This site on dynein axonemal light chain 1 (Pancrustacea) poses a mixed chemical problem: a binder must satisfy backbone hydrogen bonds along an acidic strand while covering nearby leucines bordered by charged residues. The binder is a 119-residue nanobody. Every structure and outcome here is computed, with prediction rather than experiment deciding each ranking.

Target sequence: MARSTSIKEALKRWQEEHDGRDPVEAADIQLQFRWPPIEKMDGTLGTLVNCQKLSLSSNMIEKIAGLNGMKNLRILALGRNYIKSLSGIEVVGETLEELWISYNLIDKLKGVESLR

Starting nanobody: EVQLVESGGGVVQPGGSLRLSCAASGSTIENSLMAWYRQAPGKQRELVALIGSDGSTNSADSVKGRFTISRVNAKDTVYLQMNSLRPEDTALYYCYMMKLEGGIARMYWGQGTLVTVSS

Here is the predicted structure of the unmutated complex.
Amino acid sequence: MARSTSIKEALKRWQEEHDGRDPVEAADIQLQFRWPPIEKMDGTLGTLVNCQKLSLSSNMIEKIAGLNGMKNLRILALGRNYIKSLSGIEVVGETLEELWISYNLIDKLKGVESLR
Amino acid sequence: EVQLVESGGGVVQPGGSLRLSCAASGSTIENSLMAWYRQAPGKQRELVALIGSDGSTNSADSVKGRFTISRVNAKDTVYLQMNSLRPEDTALYYCYMMKLEGGIARMYWGQGTLVTVSS
């Protein structure tokens, strides 16, 4: 039975693809089109303290989560996923400049999103 | 060029009221989430209140019942009515807009307006 790719597994593969670079030190991390697709954003993302641009486009993500600790994030690409609300984005609100969210399940920006 | 300009800050005694305004130029506030953040000296910036494009609102527990966010889209303006002010509300207050256009949400910040609550 095929399993989804975890964030940890995706970063390990990213490291192998980038000559052993430590993802914690990278400013730009591309994790789009993983096979099997990524289904969950989790707290491993929060270790990416230097990341300014993160792509998770073209996966099977349903919820924005795990962004605590990404204190430098400016661009987040989540296009072509199954996200229904922007709940979870607020923790990077101080630094985030663009969110690519096309081809998801979001219709309007709602003010009842969780305050955390 | 999109700009958010806050106004209405000042010095007020505990128990007093202020109304902050944030006017957008270079964009409408339609299809946007608007918010107020604040940053007290030595502290991280924190979300105070937000209002969605549908008019729905939420606010931090520390200000519930005292602060009310509102929007008037025809004026491209968002407001924060602050009642029963306390010294701990002293901070630089920032307007924030998340605008959704063509599958991209873009985020904009104002320069801030200072609120000082002291006797």

Numbering runs sequentially along each chain, not by an antibody scheme, and residues belong to the binder unless marked as the target's. At the start, CDR3 pairs backbone to backbone with target E97, L99, I101 and S102, while CDR2 lies near target L109 to L115.

## Design 1: D54N/L100H

D54N/L100H ranks lower than the starting design. D54 in CDR2 grazes target L109 to G111, and L100 in CDR3 rests against target L109. Histidine may suit that greasy neighbor less well, but the variant has no reliable placement to inspect.

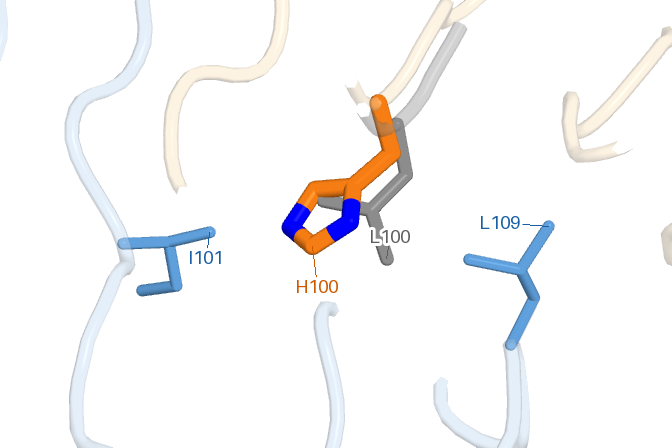
L100H beside target I101 and L109, with the old side chain gray, the new one orange and target residues blue. These views use one predicted model apiece and draw its polar contacts as dashes; only those that persist from model to model count as bonds in the text.

## Design 2: Y96H/I104F

The predicted effect of Y96H/I104F is negative. Both sit in CDR3, where Y96 skims target G93 and I104 leans on target W100. Phenylalanine could in principle stack with tryptophan, yet no convincing complex emerges.

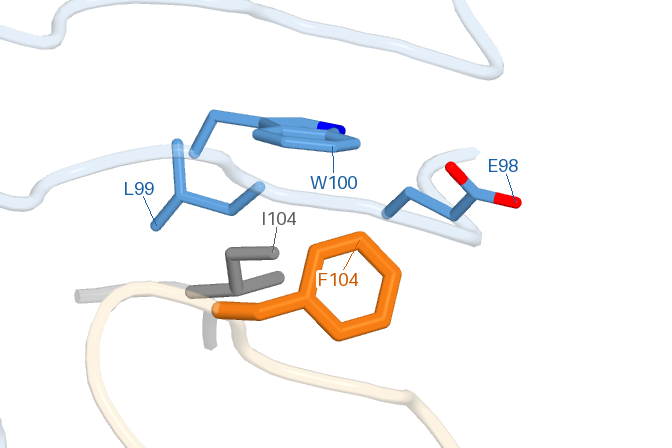
I104F near target E98, L99 and W100.

## Design 3: S53D/R106Y/M107F

S53D/R106Y/M107F comes out behind in the prediction. Originally, S53 in CDR2 hydrogen-bonds to target L109, M107 lies against target L96 and E97, and R106 forms a salt bridge with target E98. Tyrosine cannot supply that charge, a plausible cost, although the new arrangement is uncertain.

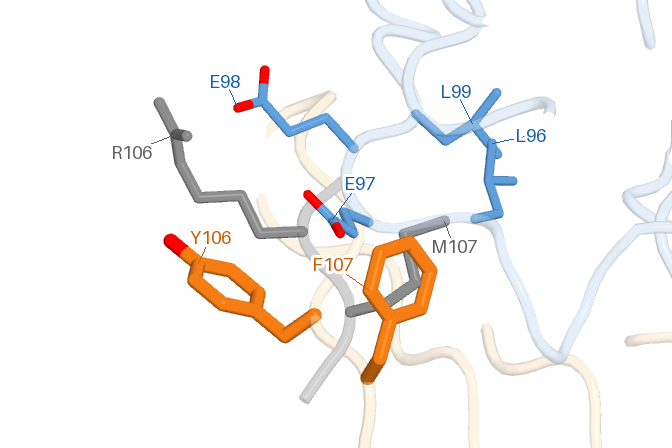
R106Y and M107F along target L96 to L99.

## Design 4: L100Y/A105I

With L100Y/A105I, predicted affinity is much higher, and this becomes the running best. Y100 still covers target L109. A105 meets only target L99, whereas I105 keeps the backbone bond there and also reaches target L86, I101 and L109. Filling this hydrophobic patch probably helps, though neither change is tested alone.

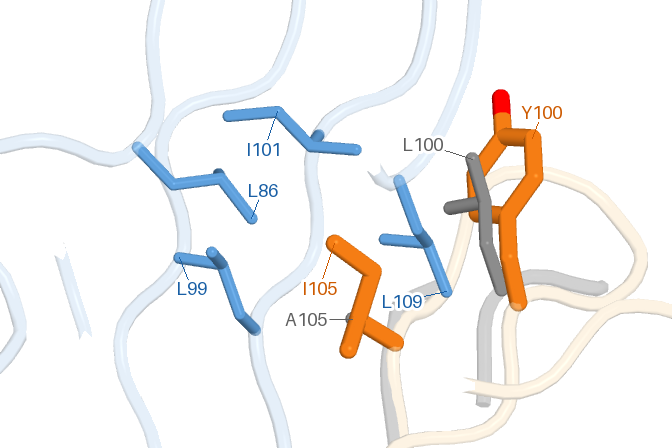
A105I and L100Y among target L86, L99, I101 and L109.

## Design 5: L50A/Y100W/I104T

L50A/Y100W/I104T ranks below the running best. Position 50 in CDR2 trades target V112 and L115 for target E90, and position 100 moves from target L109 to target I101, I106 and D107. T104 loses the contact with target W100. Together these suggest a shifted binder.

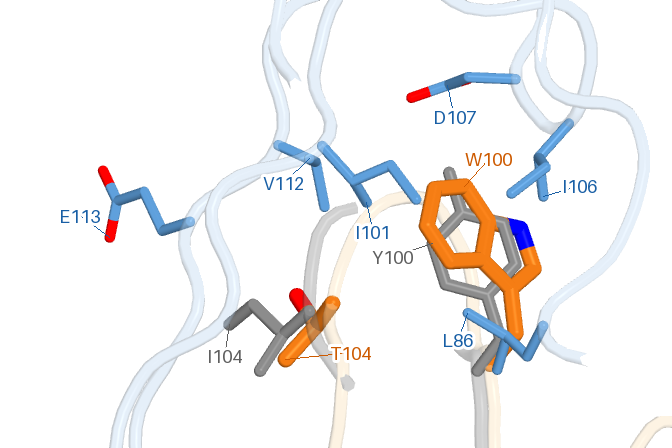
Y100W and I104T, with the old binder laid onto the new pose, near target I101, I106 and D107.

## Design 6: Y96L/K99F

Y96L/K99F is predicted to be damaging. Y96 now lies against target L115, and K99 in CDR3 brushes target L109, but neither replacement holds a steady contact. R45 in the framework gains a salt bridge to target E94, apparently too little to compensate.

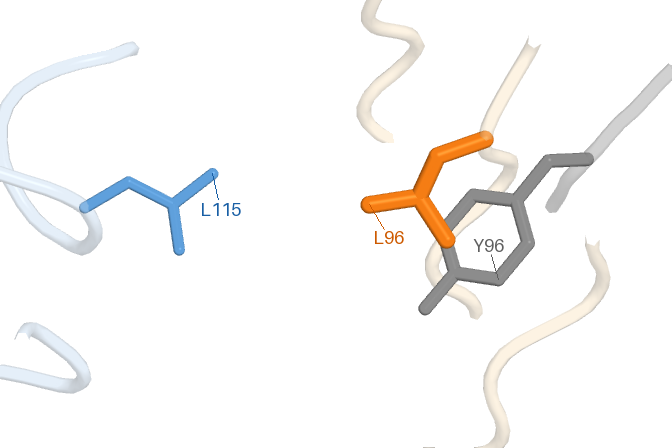
Y96L beside target L115.

## Design 7: L50W/M107R

Predicted affinity is far lower for L50W/M107R. L50 covers target V112 and L115, and M107 lies along target L96 to E98. The variant cannot be placed with confidence; tryptophan may be too bulky, or arginine may fit poorly beside the leucine despite the nearby acids.

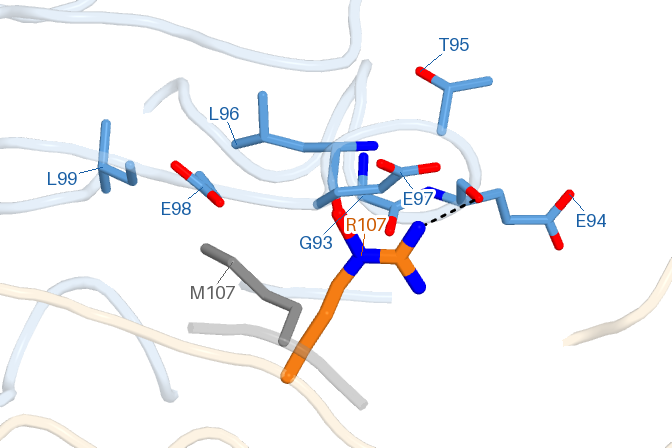
M107R against the target stretch from G93 to L99.

## Design 8: M98D/Y100W/I105L

M98D/Y100W/I105L falls far behind in the prediction. M98 in CDR3 contacts target L115, Y100 covers target L109, and I105 fills the hydrophobic patch. No dependable pose remains. Aspartate may be costly to bury, and leucine lacks isoleucine's strand-favoring beta branch.

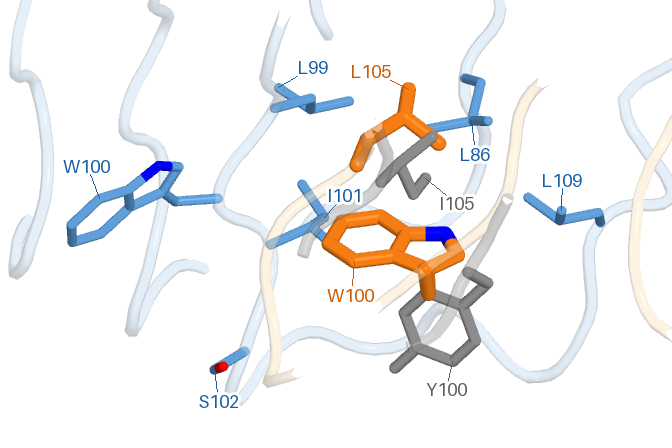
I105L and Y100W, with the variant laid onto the earlier pose, near target L86, L99, I101 and L109.

## Design 9: N58Q/M98L/Y100F

The prediction ranks N58Q/M98L/Y100F lower. Position 58 in CDR2 leaves target V112 and only skims target E113. L98 and F100 have just glancing contact with target L115 and L109, respectively, so even these conservative changes seem to loosen the fit.

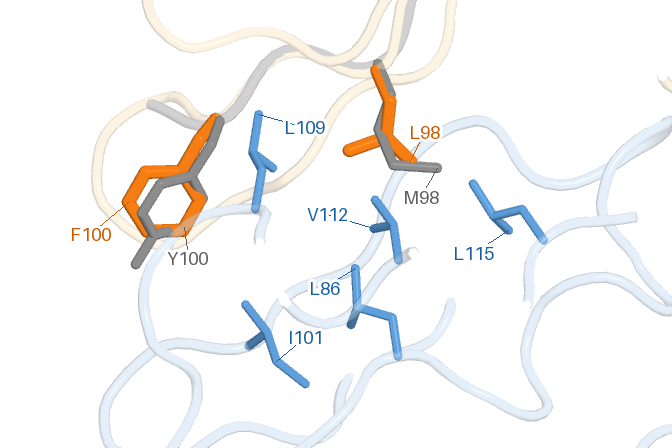
M98L and Y100F near target L109, V112 and L115.

## Design 10: Y96L/M107S

Y96L/M107S has a strongly negative predicted effect. The side chains that meet target L115 and target L96 to E98 both shrink, and no trustworthy pose results. Design 6 also carries Y96L and loses less, which casts suspicion on serine, perhaps too small to cover the strand.

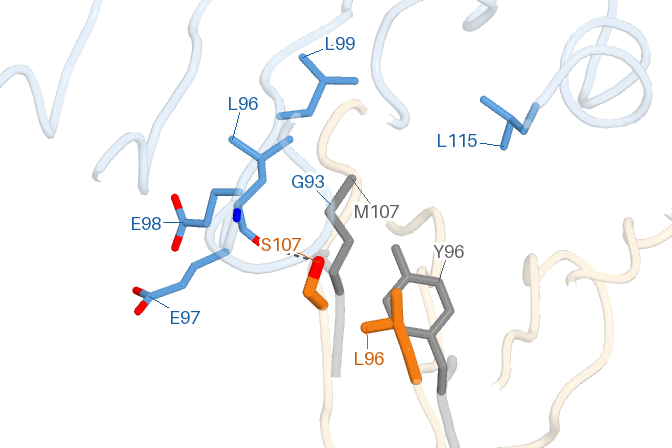
M107S and Y96L with target L96 to L99 and L115.

## Design 11: S53D/N58D

S53D/N58D comes out ahead in the prediction and is carried forward. S53 has no stable contact by this stage, whereas D53 and its neighbor D54 make backbone bonds with target K110. D58 eases off target V112 and lightly meets target R116. Added negative charge may suit these basic residues, although D54 also nears target E113.

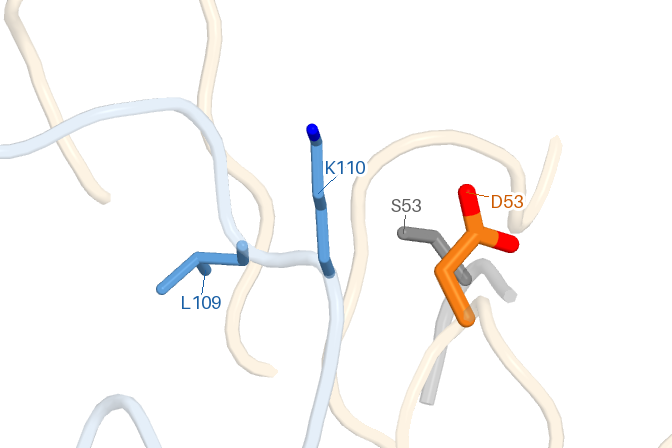
S53D beside target L109 and K110.

## Design 12: N31L/G103N

N31L/G103N is predicted to be very damaging. Position 31 in CDR1 stays marginal near target L109. G103 in CDR3 makes backbone bonds with target I101 and S102, while N103 merely presses against the serine. The CDR2 bonds to target K110 also disappear.

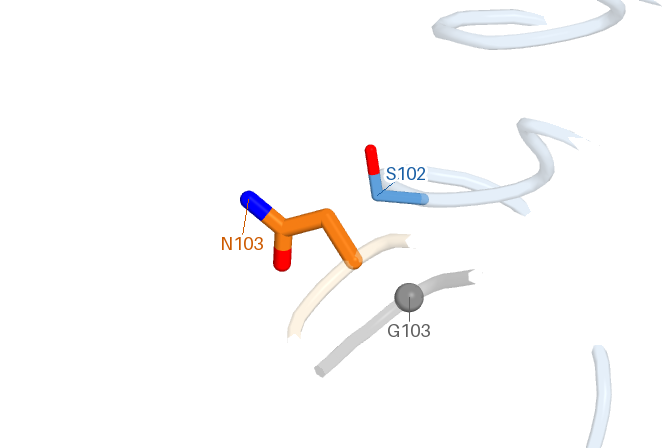
G103N next to target S102.

## Design 13: D53E/G103L

D53E/G103L ranks far lower. E53 bonds to target L109 instead of target K110, and L103 loses glycine's backbone bonds to target I101 and S102. Asparagine loses them too, suggesting that this pairing needs glycine's small size or flexibility.

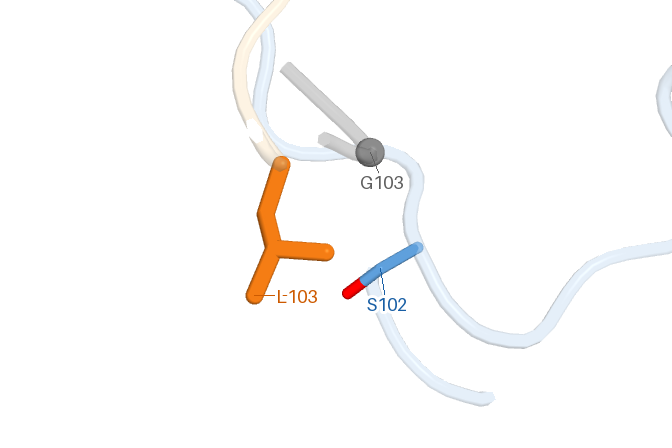
G103L next to target S102.

## Design 14: D58G/R106K

For D58G/R106K, predicted affinity drops sharply. Glycine removes the acid near target R116. Lysine keeps the charge facing target E98 but lacks arginine's broad hydrogen-bonding head. Either could matter, and the pose is too uncertain to tell.

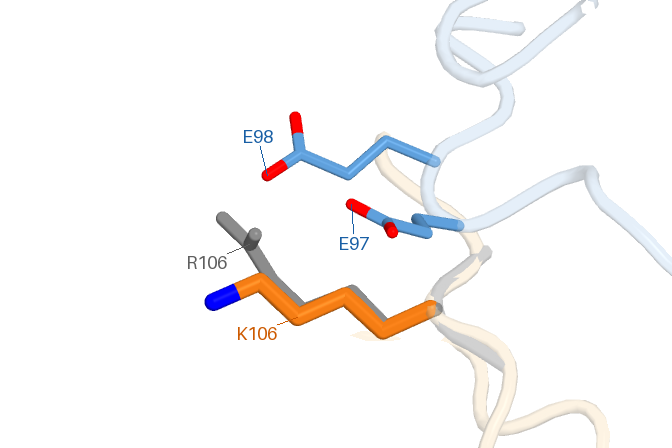
R106K facing target E97 and E98.

## Design 15: L33I/G52M/Y100W

The predicted effect of L33I/G52M/Y100W is strongly negative. I33 in CDR1 keeps target L115 and adds target V112. M52 presses on target L109 and V112 where glycine makes little contact, and position 100 keeps target K108 but loses target L109. D53 and D54 lose their bonds to target K110, possibly because methionine displaces CDR2.

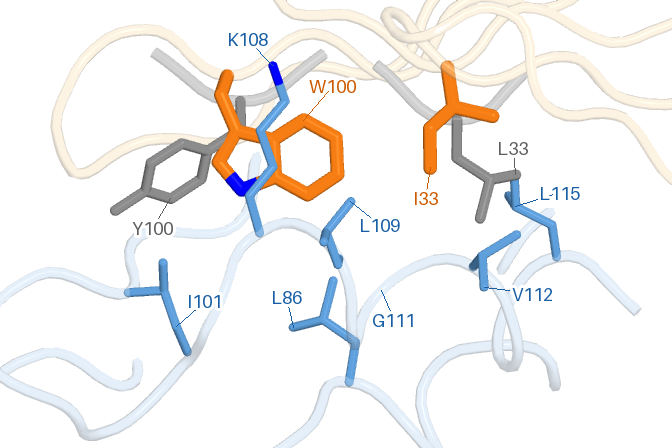
L33I and Y100W near target K108, L109, V112 and L115.

## Design 16: G52E/Y100F

G52E/Y100F trails the running best in the prediction. F100 retains tyrosine's contacts with target K108 and L109, but E52 brings a like charge close to target E113. The backbone bonds to target K110 vanish again, consistent with limited room at position 52.

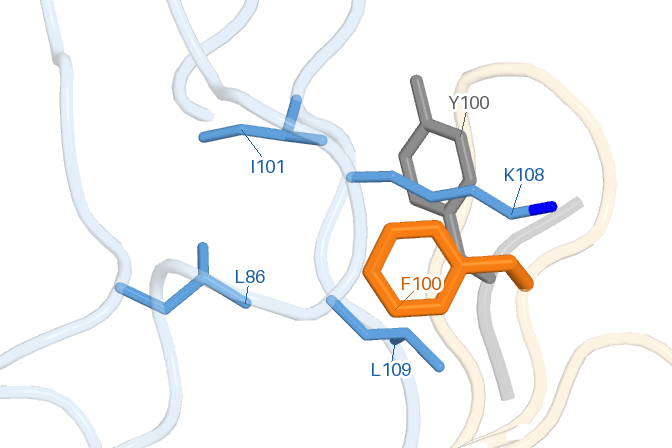
Y100F beside target K108 and L109.

## Design 17: L50A/M98R/M107F

L50A/M98R/M107F is predicted to be advantageous and becomes the running best. A50 withdraws from target V112 and L115, and framework L47 takes up contact with the latter. R98 exchanges methionine's contact with target L115 for hydrogen bonds to target S114. F107 keeps the backbone bond to target E97 and extends its coverage to target L99, while Y100 gains a bond to the target L109 backbone. L50A and M107F both appear in earlier losing designs, so their context seems to matter.

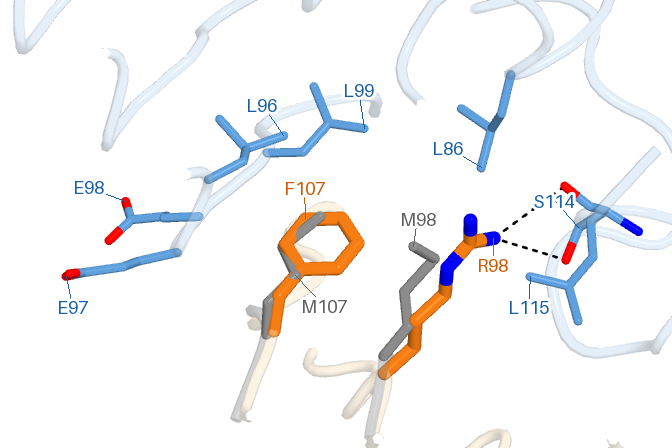
M107F and M98R with target L96 to L99, S114 and L115.

## Design 18: A50L/G52L

A50L/G52L ranks lower. Like the smaller residues they replace, both leucines make only faint contact around target V112. D53 loses its bond to target K110 and R98 its bond to the target S114 backbone, suggesting that the bulk disturbs neighbors.

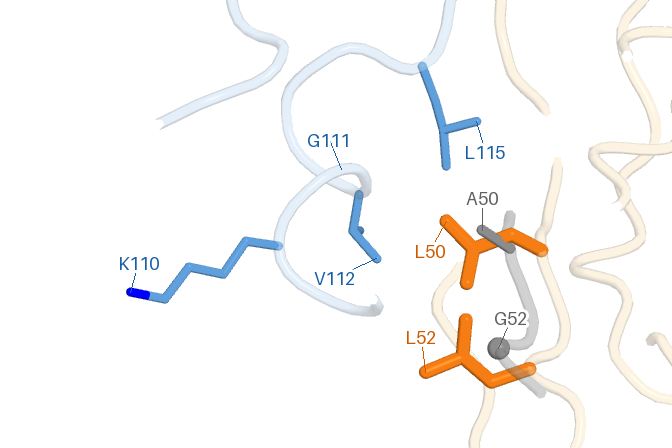
G52L and A50L near target K110 to V112 and L115.

## What this target wants

Design 17 is the overall best and ranks far above the start, with a confidently predicted interface. It carries L50A, S53D, N58D, M98R, L100Y, A105I and M107F.

Final sequence: EVQLVESGGGVVQPGGSLRLSCAASGSTIENSLMAWYRQAPGKQRELVAAIGDDGSTDSADSVKGRFTISRVNAKDTVYLQMNSLRPEDTALYYCYMRKYEGGIIRFYWGQGTLVTVSS

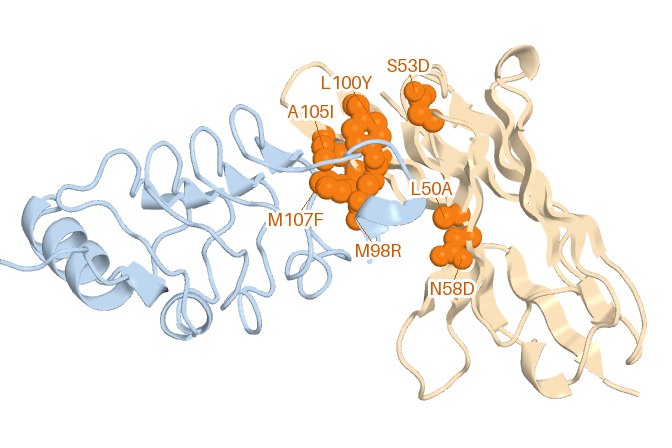
The final complex, with the target pale blue, the binder pale orange and changed side chains as orange spheres.

The predictions favor a CDR3 that pairs with the target backbone from E97 to S102. It uses glycine at 103, isoleucine at 104 against target W100, isoleucine at 105 in the hydrophobic patch, arginine at 106 for target E98, and a large nonpolar residue at 107. Tyrosine at 100 covers target L109, and arginine at 98 hydrogen-bonds to target S114.

Elsewhere they favor glycine at 52, aspartate at 53 with its backbone bonded to target K110, and aspartate at 58, which ends in a salt bridge with target R116. L33 and L47 cover target L115, and R45 pairs with target E94.

The predictions disfavor side chains at 52 or 103, replacing Y100 or R106, and serine or arginine at 107. Because every design combines changes, these preferences for single positions remain inferences.